Designing a small helical binder against the antitoxin HicB

The site considered here, on the antitoxin HicB from Actinomycetaceae, posed a problem of mixed chemistry. Its strands and neighbouring helix displayed aromatic and aliphatic side chains among charged and polar ones. A binder had to cover the greasy groups without stripping water from polar groups and leaving them unpaired.

The target sequence, possibly a single domain of the protein, was: MTAKTPKTSKTQKMTNVTAHAIRENGWWVADFTCDGKEYGTQAKRLDQLVDMVKDASALMTGRPEDTFDVHIVVDMAEYISEVEKYKEAAAQARDAEAKVAAASRSAVAKLKKANLGVRDIATLMGVSPQRVSQLAHA

The starting design, a helical minibinder of 64 residues, was: SPEEELLALMEEFEDNPKLYKRVEKMVQQKYEEIKAEGGDEEAIDKVFEKFIKMLEKVKEQAKQ

Backbone model:
Amino acid sequence: MTAKTPKTSKTQKMTNVTAHAIRENGWWVADFTCDGKEYGTQAKRLDQLVDMVKDASALMTGRPEDTFDVHIVVDMAEYISEVEKYKEAAAQARDAEAKVAAASRSAVAKLKKANLGVRDIATLMGVSPQRVSQLAHA
Amino acid sequence: SPEEELLALMEEFEDNPKLYKRVEKMVQQKYEEIKAEGGDEEAIDKVFEKFIKMLEKVKEQAKQ
């Protein structure tokens, strides 16, 4: 389980490796430099490519595999804009959810100060009485 | 031997000549490094076994 890794970040000497990946014939093909020398590897998936770069770096340098911090730079410009559009929409959705949470707590608090009962507050806000109670105890 | 196994495995990647050539250079570089450091056949075999394991991962991925 990934969570079994020691609870603390150890001060471990890490080697940064940047791998440039392109898509060729159904493979992710990577070029990278480690200790001033150029190497290459490949994988079917980008997460597997990280492991392959670590394997090759450890093999060629003699250092442990877990001392390499690999960063993949993907050369796939025609698709990156669609991924960025998705990420932006997801971020806006998370922000909107946070705003609703804050506004709903504020509304319940004000309506309770106005001596409205839970059921009237629920009707005004369009939520269940249980939800109003949860928001009042937050 | 590990050397013979590695060479046979590398020939299975004829459809990716860029990978083949890069792995071949890495193998040659590591072999010469070990020889220069006075390494014996056991040290060389261990490195070849590591290359075999690396290429077997690539081969497994081809089936996914």
């Amino acid at each position: 389980m990934t969570a079994k890794t020691p609870k603390t970040s150890k001060t471990q000497k890490m080697t940064n490796v940047t791998a440039h990946a392109i898509r060729e014939n159904g493979w992710w093909v990577a070029d990278f430099t480690c200790d001033g020398k150029e190497y290459g590897t490949q994988a079917k998936r980008l997460d597997q490519l990280v492991d392959m770069v670590k394997d090759a770096s450890a093999l060629m340098t003699g250092r442990p595999e877990d001392t390499f911090d690999v960063h993949i730079v993907v050369d796939m410009a025609e698709y990156i804009s669609e991924v960025e559009k998705y990420k932006e929409a997801a971020a806006q959705a998370r922000d909107a959810e946070a705003k609703v949470a804050a506004a709903s707590r504020s509304a319940v608090a004000k309506l309770k100060k106005a001596n409205l009962g839970v059921r009237d507050i629920a009707t005004l806000m369009g939520v269940s009485p249980q939800r109003v109670s949860q928001l009042a105890h937050a | 031997s590990p050397e013979e196994e590695l060479l046979a495995l590398m020939e299975e990647f004829e459809d990716n000549p860029k990978l083949y050539k890069r792995v071949e250079k890495m193998v040659q570089q590591k072999y010469e490094e070990i020889k220069a450091e006075g390494g014996d056949e056991e040290a060389i075999d261990k490195v070849f076994e590591k290359f075999i394991k690396m290429l077997e991962k690539v081969k497994e991925q081809a089936k996914q």

All structures and binding outcomes here were predicted by computer, and none was measured. A script chose the edits, and each variant was made by editing the binder that stood as the best design so far.

The first edit was Gln29 to Glu, in the binder's second helix, where the glutamine hydrogen bonded to target Tyr39 and rested against Met60. The variant was predicted to perform better than the starting design. Glutamate kept both contacts and added a salt bridge to target Lys37, while binder Lys25 gained a hydrogen bond to the backbone of target Glu38. A side chain of similar shape had probably helped by answering a nearby positive charge. The edit was carried forward.

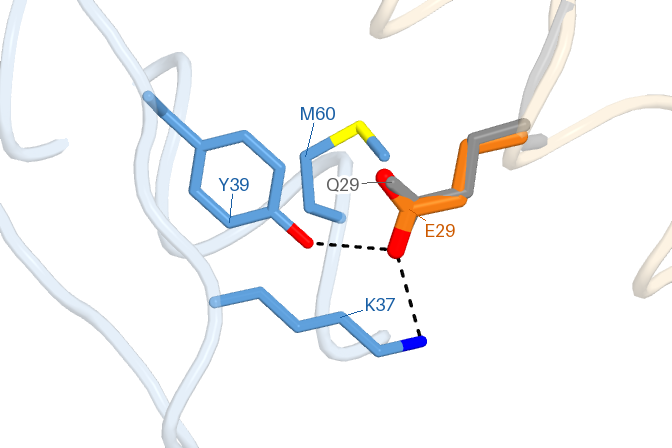
Gln29 to Glu is shown with target Lys37, Tyr39 and Met60, the old side chain in gray, the new in orange and the target residues in blue. The close-ups each come from a single predicted structure, whose polar contacts are dashed; the text counts only contacts that most of the models share.

Lys18 to His changed a second-helix residue that formed a salt bridge with target Glu24. The modelled complex was likely no different in strength from that of the best design so far. Histidine gave up the bridge and lay against target Val29, so either the bridge was worth little or the packing made up for it. Lysine stayed.

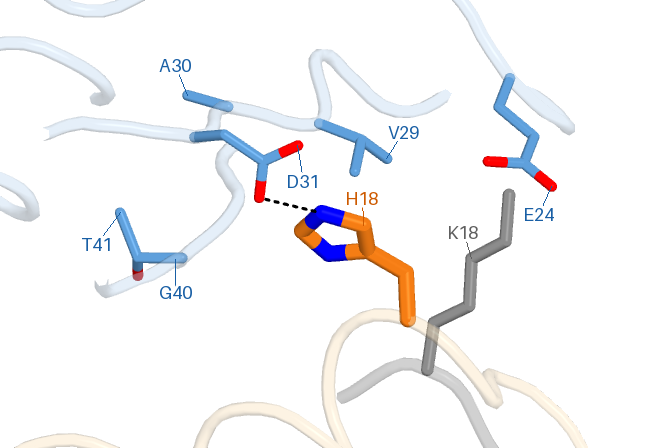
Lys18 to His is shown near target Glu24, Val29 and Asp31.

Met26 to Phe altered the middle of the second helix, where methionine nestled against target Tyr39 and Met60. The edit was predicted to reduce affinity greatly and was dropped. The variant could not be placed reliably on the target, so no new contacts could be read. A rigid ring may have been unable to fit where a flexible chain had.

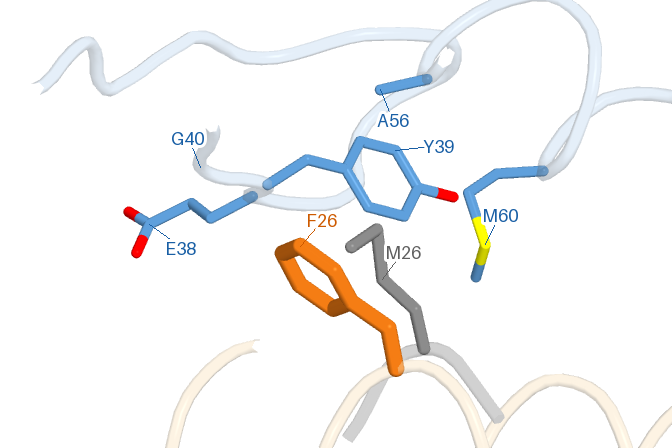
Met26 to Phe is shown with target Tyr39, Ala56 and Met60.

Gln64 to Leu replaced the binder's terminal residue, which hydrogen bonded to target Gln48. Predicted binding was weaker. Leucine found no lasting partner, and binder Glu29 lost its packing against target Tyr39. The lost hydrogen bond, which a hydrocarbon side chain cannot supply, was a plausible cause, and glutamine was retained.

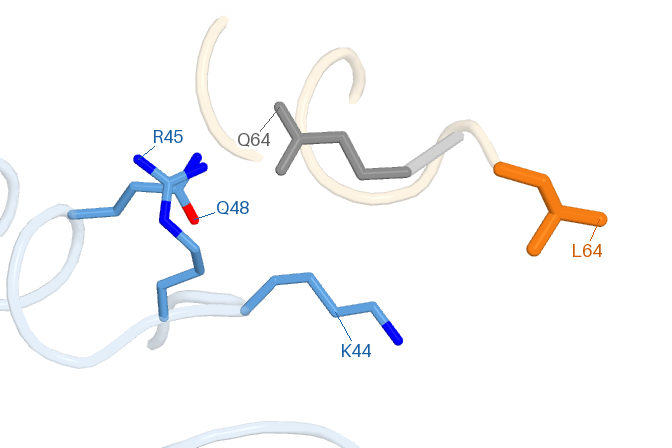
Gln64 to Leu is shown with target Lys44, Arg45 and Gln48.

Asn16 to Asp lay in the loop before the second helix, where asparagine hydrogen bonded to target Gln42. The variant's computed grip on the target tightened. Aspartate bonded to the same residue, so the contacts did not explain the gain. Its charge may have strengthened that bond or steadied the start of the helix. Asp16 joined Glu29 in the best design so far.

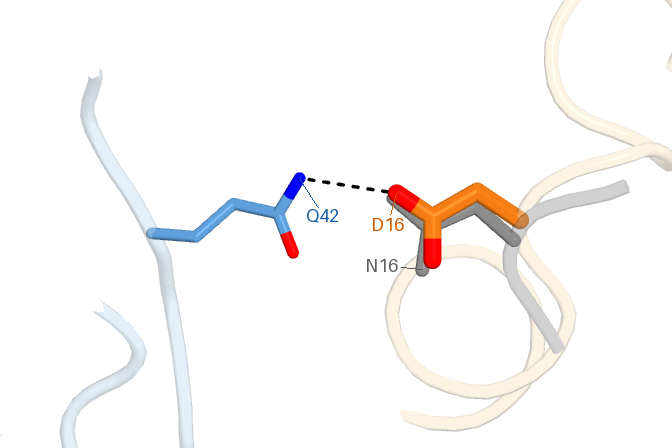
Asn16 to Asp is shown beside target Gln42.

Glu33 to Leu and Phe51 to Met came together. The glutamate, in the second helix, only grazed target Met60, and the phenylalanine, in the third, leaned on target Leu59. The variant performed worse in the prediction than the best design so far. Leu33 made no stable contact, and Met51 still met target Leu59. Despite some new third-helix packing, binder Arg22 lost its salt bridge to target Asp31, and binder Lys30 lost contacts with target Leu59 and Met60. The binder may have shifted, but neither edit could be blamed alone, and neither was kept.

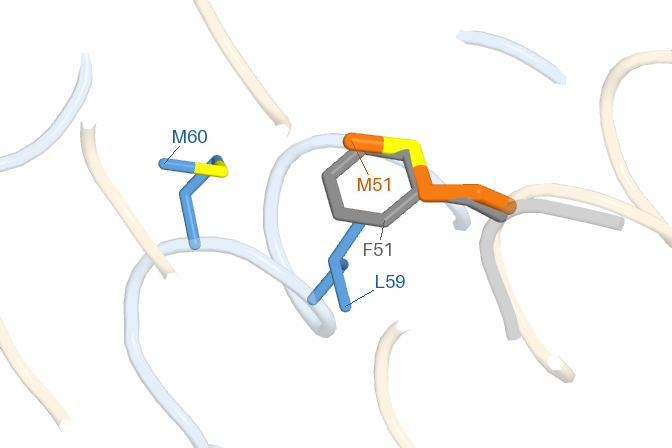
Phe51 to Met is shown with target Leu59 and Met60.

Glu29 to Leu was paired with Phe51 to Tyr. The glutamate had engaged target Lys37, Tyr39 and Met60, and the phenylalanine target Leu59. The modelled complex was likely much looser. Tyr51 still reached target Leu59, but Leu29 held none of its former partners, and binder Arg22 and Lys30 again lost contacts. Removing the glutamate's polar bonds offered a reasonable explanation, although the added hydroxyl could also have cost something. Both edits were discarded.

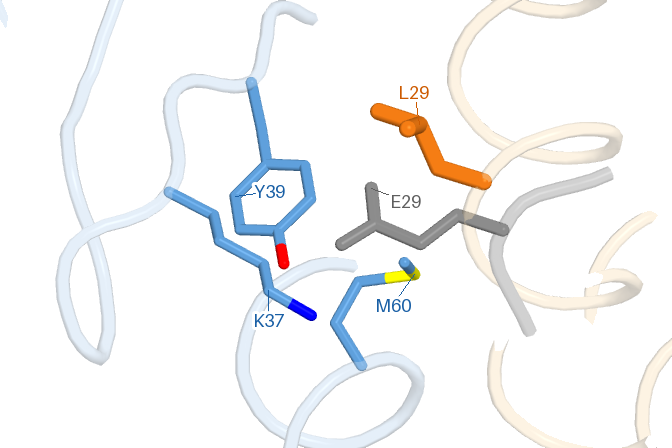
Glu29 to Leu is shown with target Lys37, Tyr39 and Met60.

Glu3 to Ala and Val58 to Thr combined a first-helix position lacking any regular target contact with a third-helix position against target Trp27. The pair was predicted to preserve affinity. Ala3 remained unengaged and Thr58 still touched the tryptophan, probably because threonine has much the same branched shape as valine. The best design so far was unchanged.

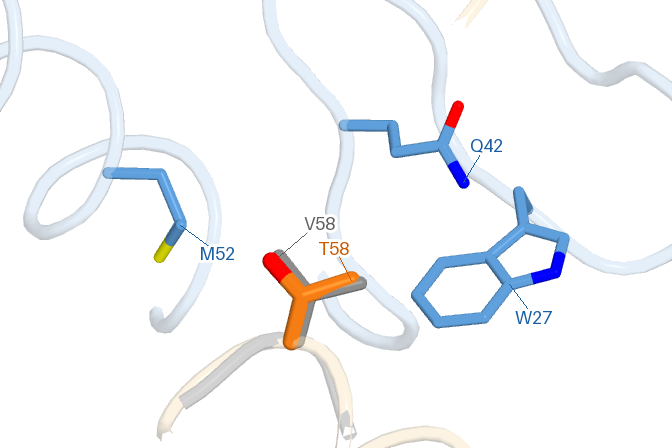
Val58 to Thr is shown with target Trp27, Gln42 and Met52.

Leu19 to Phe and Arg22 to Phe changed neighbouring turns of the second helix. The leucine had touched target Gln42, while the arginine lay over target Gly40 and formed a salt bridge with Asp31. Predicted binding was stronger. Phe19 covered target Thr41 and Gln42, and Phe22 covered target Val29 and Gly40. Binder Lys18 also gained packing against target Val29, as did binder Val58 against target Met52. Flat rings can lie closely on a strand, especially where glycine leaves the backbone open, and this may have outweighed the lost bridge. Both edits were carried forward, their separate contributions unknown.

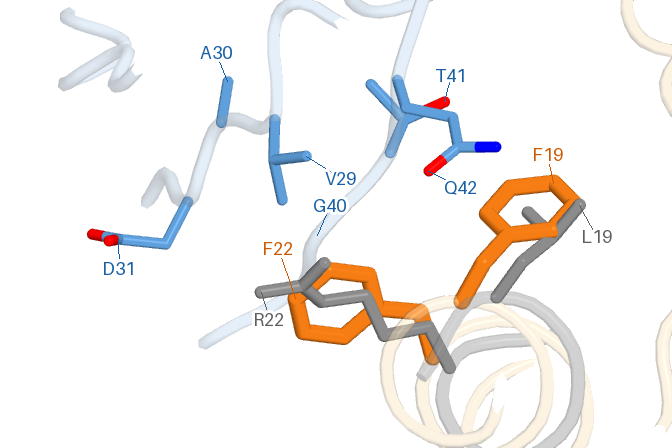
Leu19 to Phe and Arg22 to Phe are shown with target Val29, Asp31, Gly40, Thr41 and Gln42.

Pro17 to Asn changed the start of the second helix, where proline had no persistent contact with the target. The computed grip loosened sharply, and no trustworthy bound arrangement emerged. The contacts did not explain this, though an indirect effect on the backbone was possible. Proline stayed.

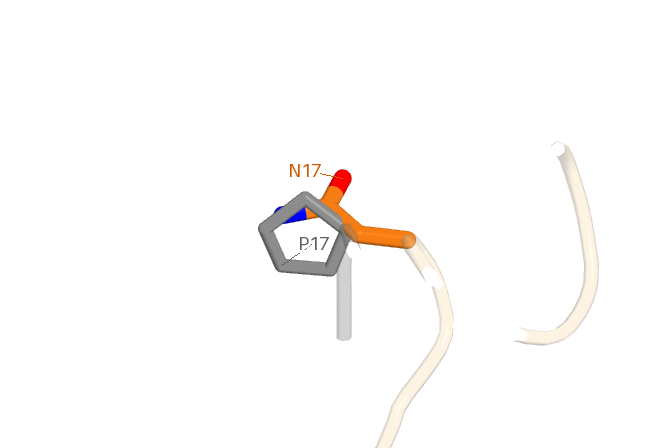
Pro17 to Asn is shown overlaid on the earlier design's pose, with no target residue near enough to draw.

Lys18 to Arg replaced a lysine that now both paired with target Glu24 and touched Val29. The variant was predicted to perform on par with the best design so far. Arginine kept the salt bridge without the packing, which suggested that either cation could serve. The edit was not adopted.

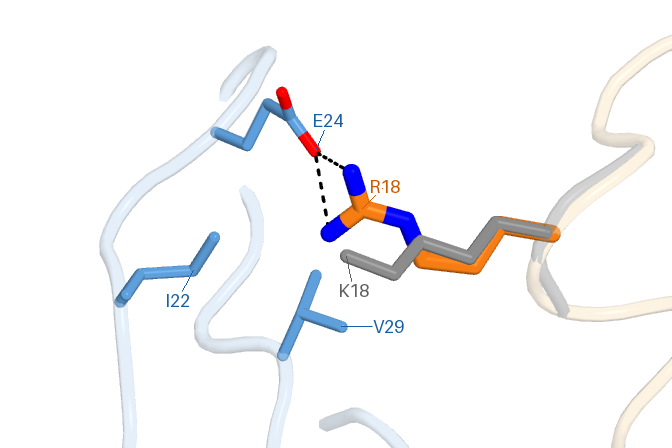
Lys18 to Arg is shown with target Ile22, Glu24 and Val29.

Lys50 to Leu altered a third-helix residue lying against target Leu59. The modelled complex was likely neither tighter nor looser. Leucine made the same contact, while binder Asp16 and Phe22 exchanged some partners. The hydrocarbon stem of lysine had perhaps already supplied what this spot could use, and lysine remained.

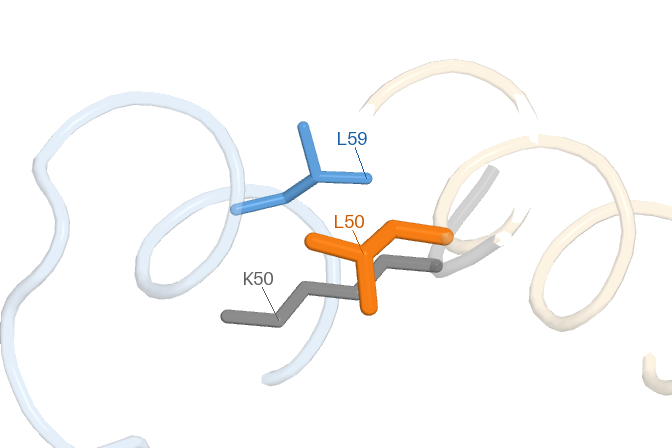
Lys50 to Leu is shown beside target Leu59.

Pro17 to Asn was then combined with Gln61 to Lys. The proline had no regular partner, whereas the glutamine, late in the third helix, fitted against target Trp27, Ala43, Lys44 and Gln48 and hydrogen bonded to the Lys44 backbone. The pair was predicted to reduce affinity greatly and was set aside. There was no reliable placement to inspect. The result resembled that of Pro17 to Asn alone, so it said little about the lysine.

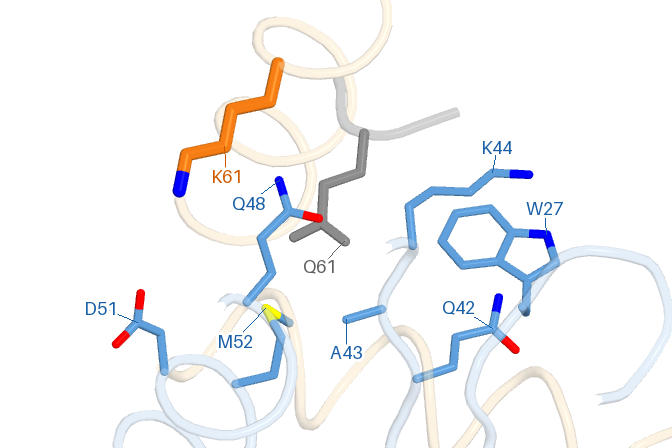
Gln61 to Lys is shown overlaid on the earlier design's pose, near target Trp27, Lys44 and Gln48.

Met26 to Ser shortened the side chain that lay against target Tyr39 and Met60. Predicted binding was far weaker. Serine still touched target Met60 but no longer Tyr39, and the contacts of binder Lys18 and Phe22 rearranged. Since a small polar residue and a bulky ring had both fared poorly, the position seemed to need a nonpolar chain with both reach and flexibility. Methionine was kept.

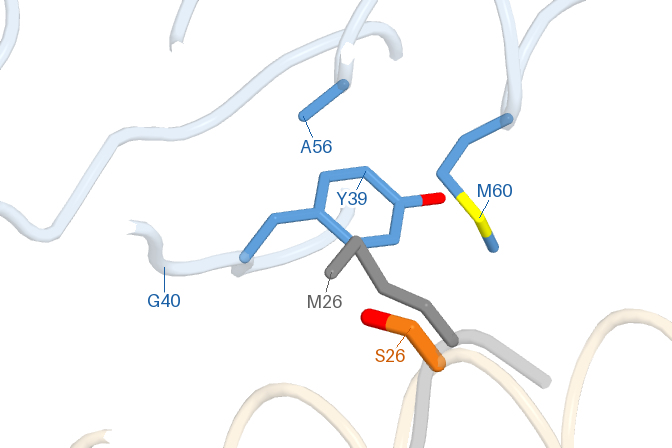
Met26 to Ser is shown with target Tyr39, Gly40, Ala56 and Met60.

Phe51 to Tyr and Ala62 to Phe changed third-helix residues that touched target Leu59 and Trp27, respectively. The computed grip loosened greatly, and the variant had no dependable position on the target. A ring replacing alanine might have crowded the tryptophan, but Tyr51 had also appeared in an earlier poor variant, so the cause remained unresolved. Neither edit was kept.

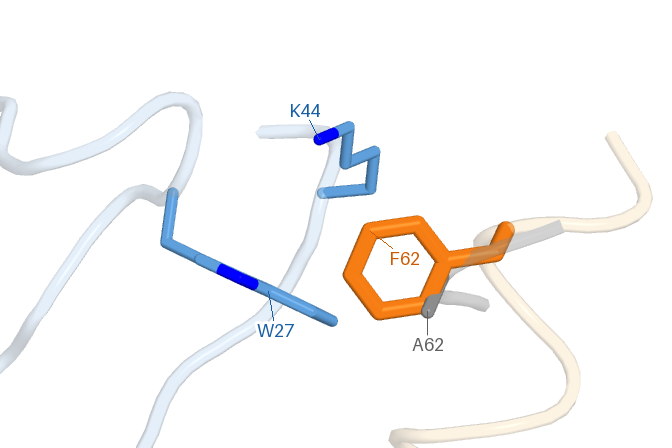
Ala62 to Phe is shown with target Trp27 and Lys44.

Pro17 to Asn was also tried with Lys18 to Arg, changing the unengaged proline and the lysine that met target Glu24 and Val29. The variant was predicted to perform about as well as the best design so far and was not adopted. Asn17 brushed target Gln42, to which binder Asp16 no longer bonded. Arg18 touched target Val29 and formed salt bridges with Glu24 and Asp31. The added bridge may have offset a cost of the asparagine, and proline was evidently not required in every setting.

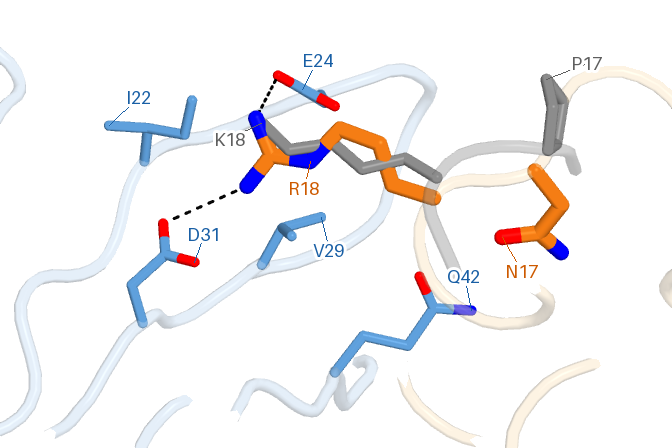
Pro17 to Asn and Lys18 to Arg are shown with target Glu24, Val29, Asp31 and Gln42.

Binder Glu24 to Gln accompanied Gln61 to Lys. The glutamate, in the second helix, had no lasting target contact, while Gln61 sat among target Trp27, Ala43, Lys44 and Gln48. The modelled complex was likely no different in strength. Gln24 stayed unengaged, and Lys61 lay along target Gln48 and Met52, with a backbone hydrogen bond to Gln48 and a salt bridge to Asp51. Contacts around the start of the binder's second helix also shifted. New interactions apparently balanced lost ones, and neither edit was taken up.

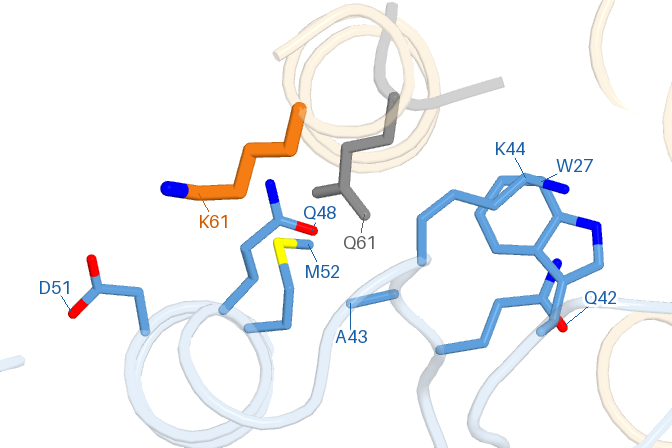
Gln61 to Lys is shown with target Trp27, Gln48, Asp51 and Met52.

Val58 to Ile enlarged a side chain resting against target Trp27 and Met52. The edit was predicted to preserve affinity. Isoleucine kept both partners, although binder Asp16, Lys18 and Phe22 changed contacts. There seemed to be room for the extra carbon but no reward for it, so valine stayed.

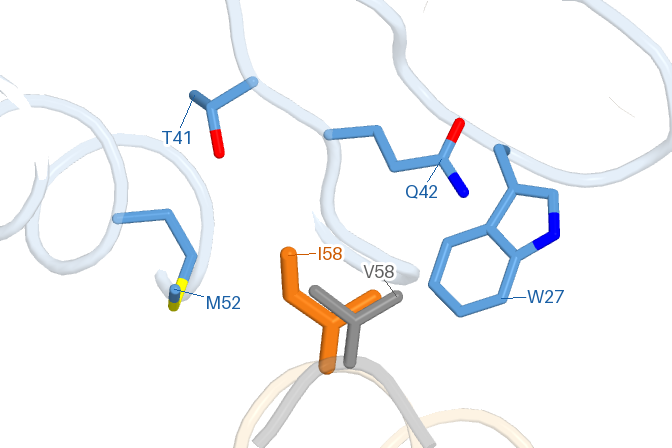
Val58 to Ile is shown with target Trp27, Gln42 and Met52.

The best design overall carried Asn16 to Asp, Leu19 to Phe, Arg22 to Phe and Gln29 to Glu. It was predicted to bind far better than the starting design, and its interface was modelled with confidence.

Its sequence was: SPEEELLALMEEFEDDPKFYKFVEKMVQEKYEEIKAEGGDEEAIDKVFEKFIKMLEKVKEQAKQ

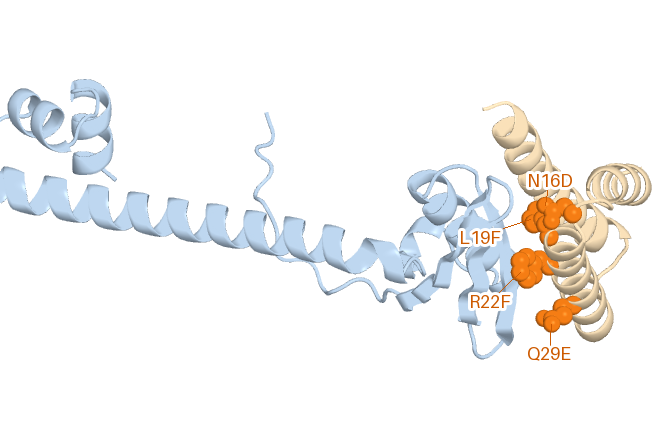
The whole final complex is shown with the target in pale blue, the binder in pale orange and the side chains that differ from the start as orange spheres.

Along the binder's second helix and the loop before it, the predictions favored a nonpolar centre flanked by acids. Flexible Met26 lay against target Tyr39 and Met60, and the aromatic pair Phe19 and Phe22 covered the target's strands. On one side Asp16 bonded to target Gln42. On the other, Glu29 bonded to target Tyr39, although its salt bridge to Lys37 did not appear in the final model. Binder Lys30, never edited, held the backbone of target Leu59 and Met60.

Along the third helix, the favored design set Phe51, Met54, Val58 and Ala62 against the target's nonpolar Leu59, Ala56, Met52 and Trp27. Binder Lys57 paired with target Asp55, and binder Gln61 and Gln64 supplied hydrogen bonds around target Lys44, Arg45 and Gln48. Binder position 58 accepted the small branched residues tried, and positions 18 and 50 were also tolerant. The predictions argued against a ring or a small polar residue at 26 and against leucine at 64. They also suggested caution in replacing Pro17 and, on the evidence of paired edits only, in changing Phe51, making position 29 nonpolar or enlarging Ala62.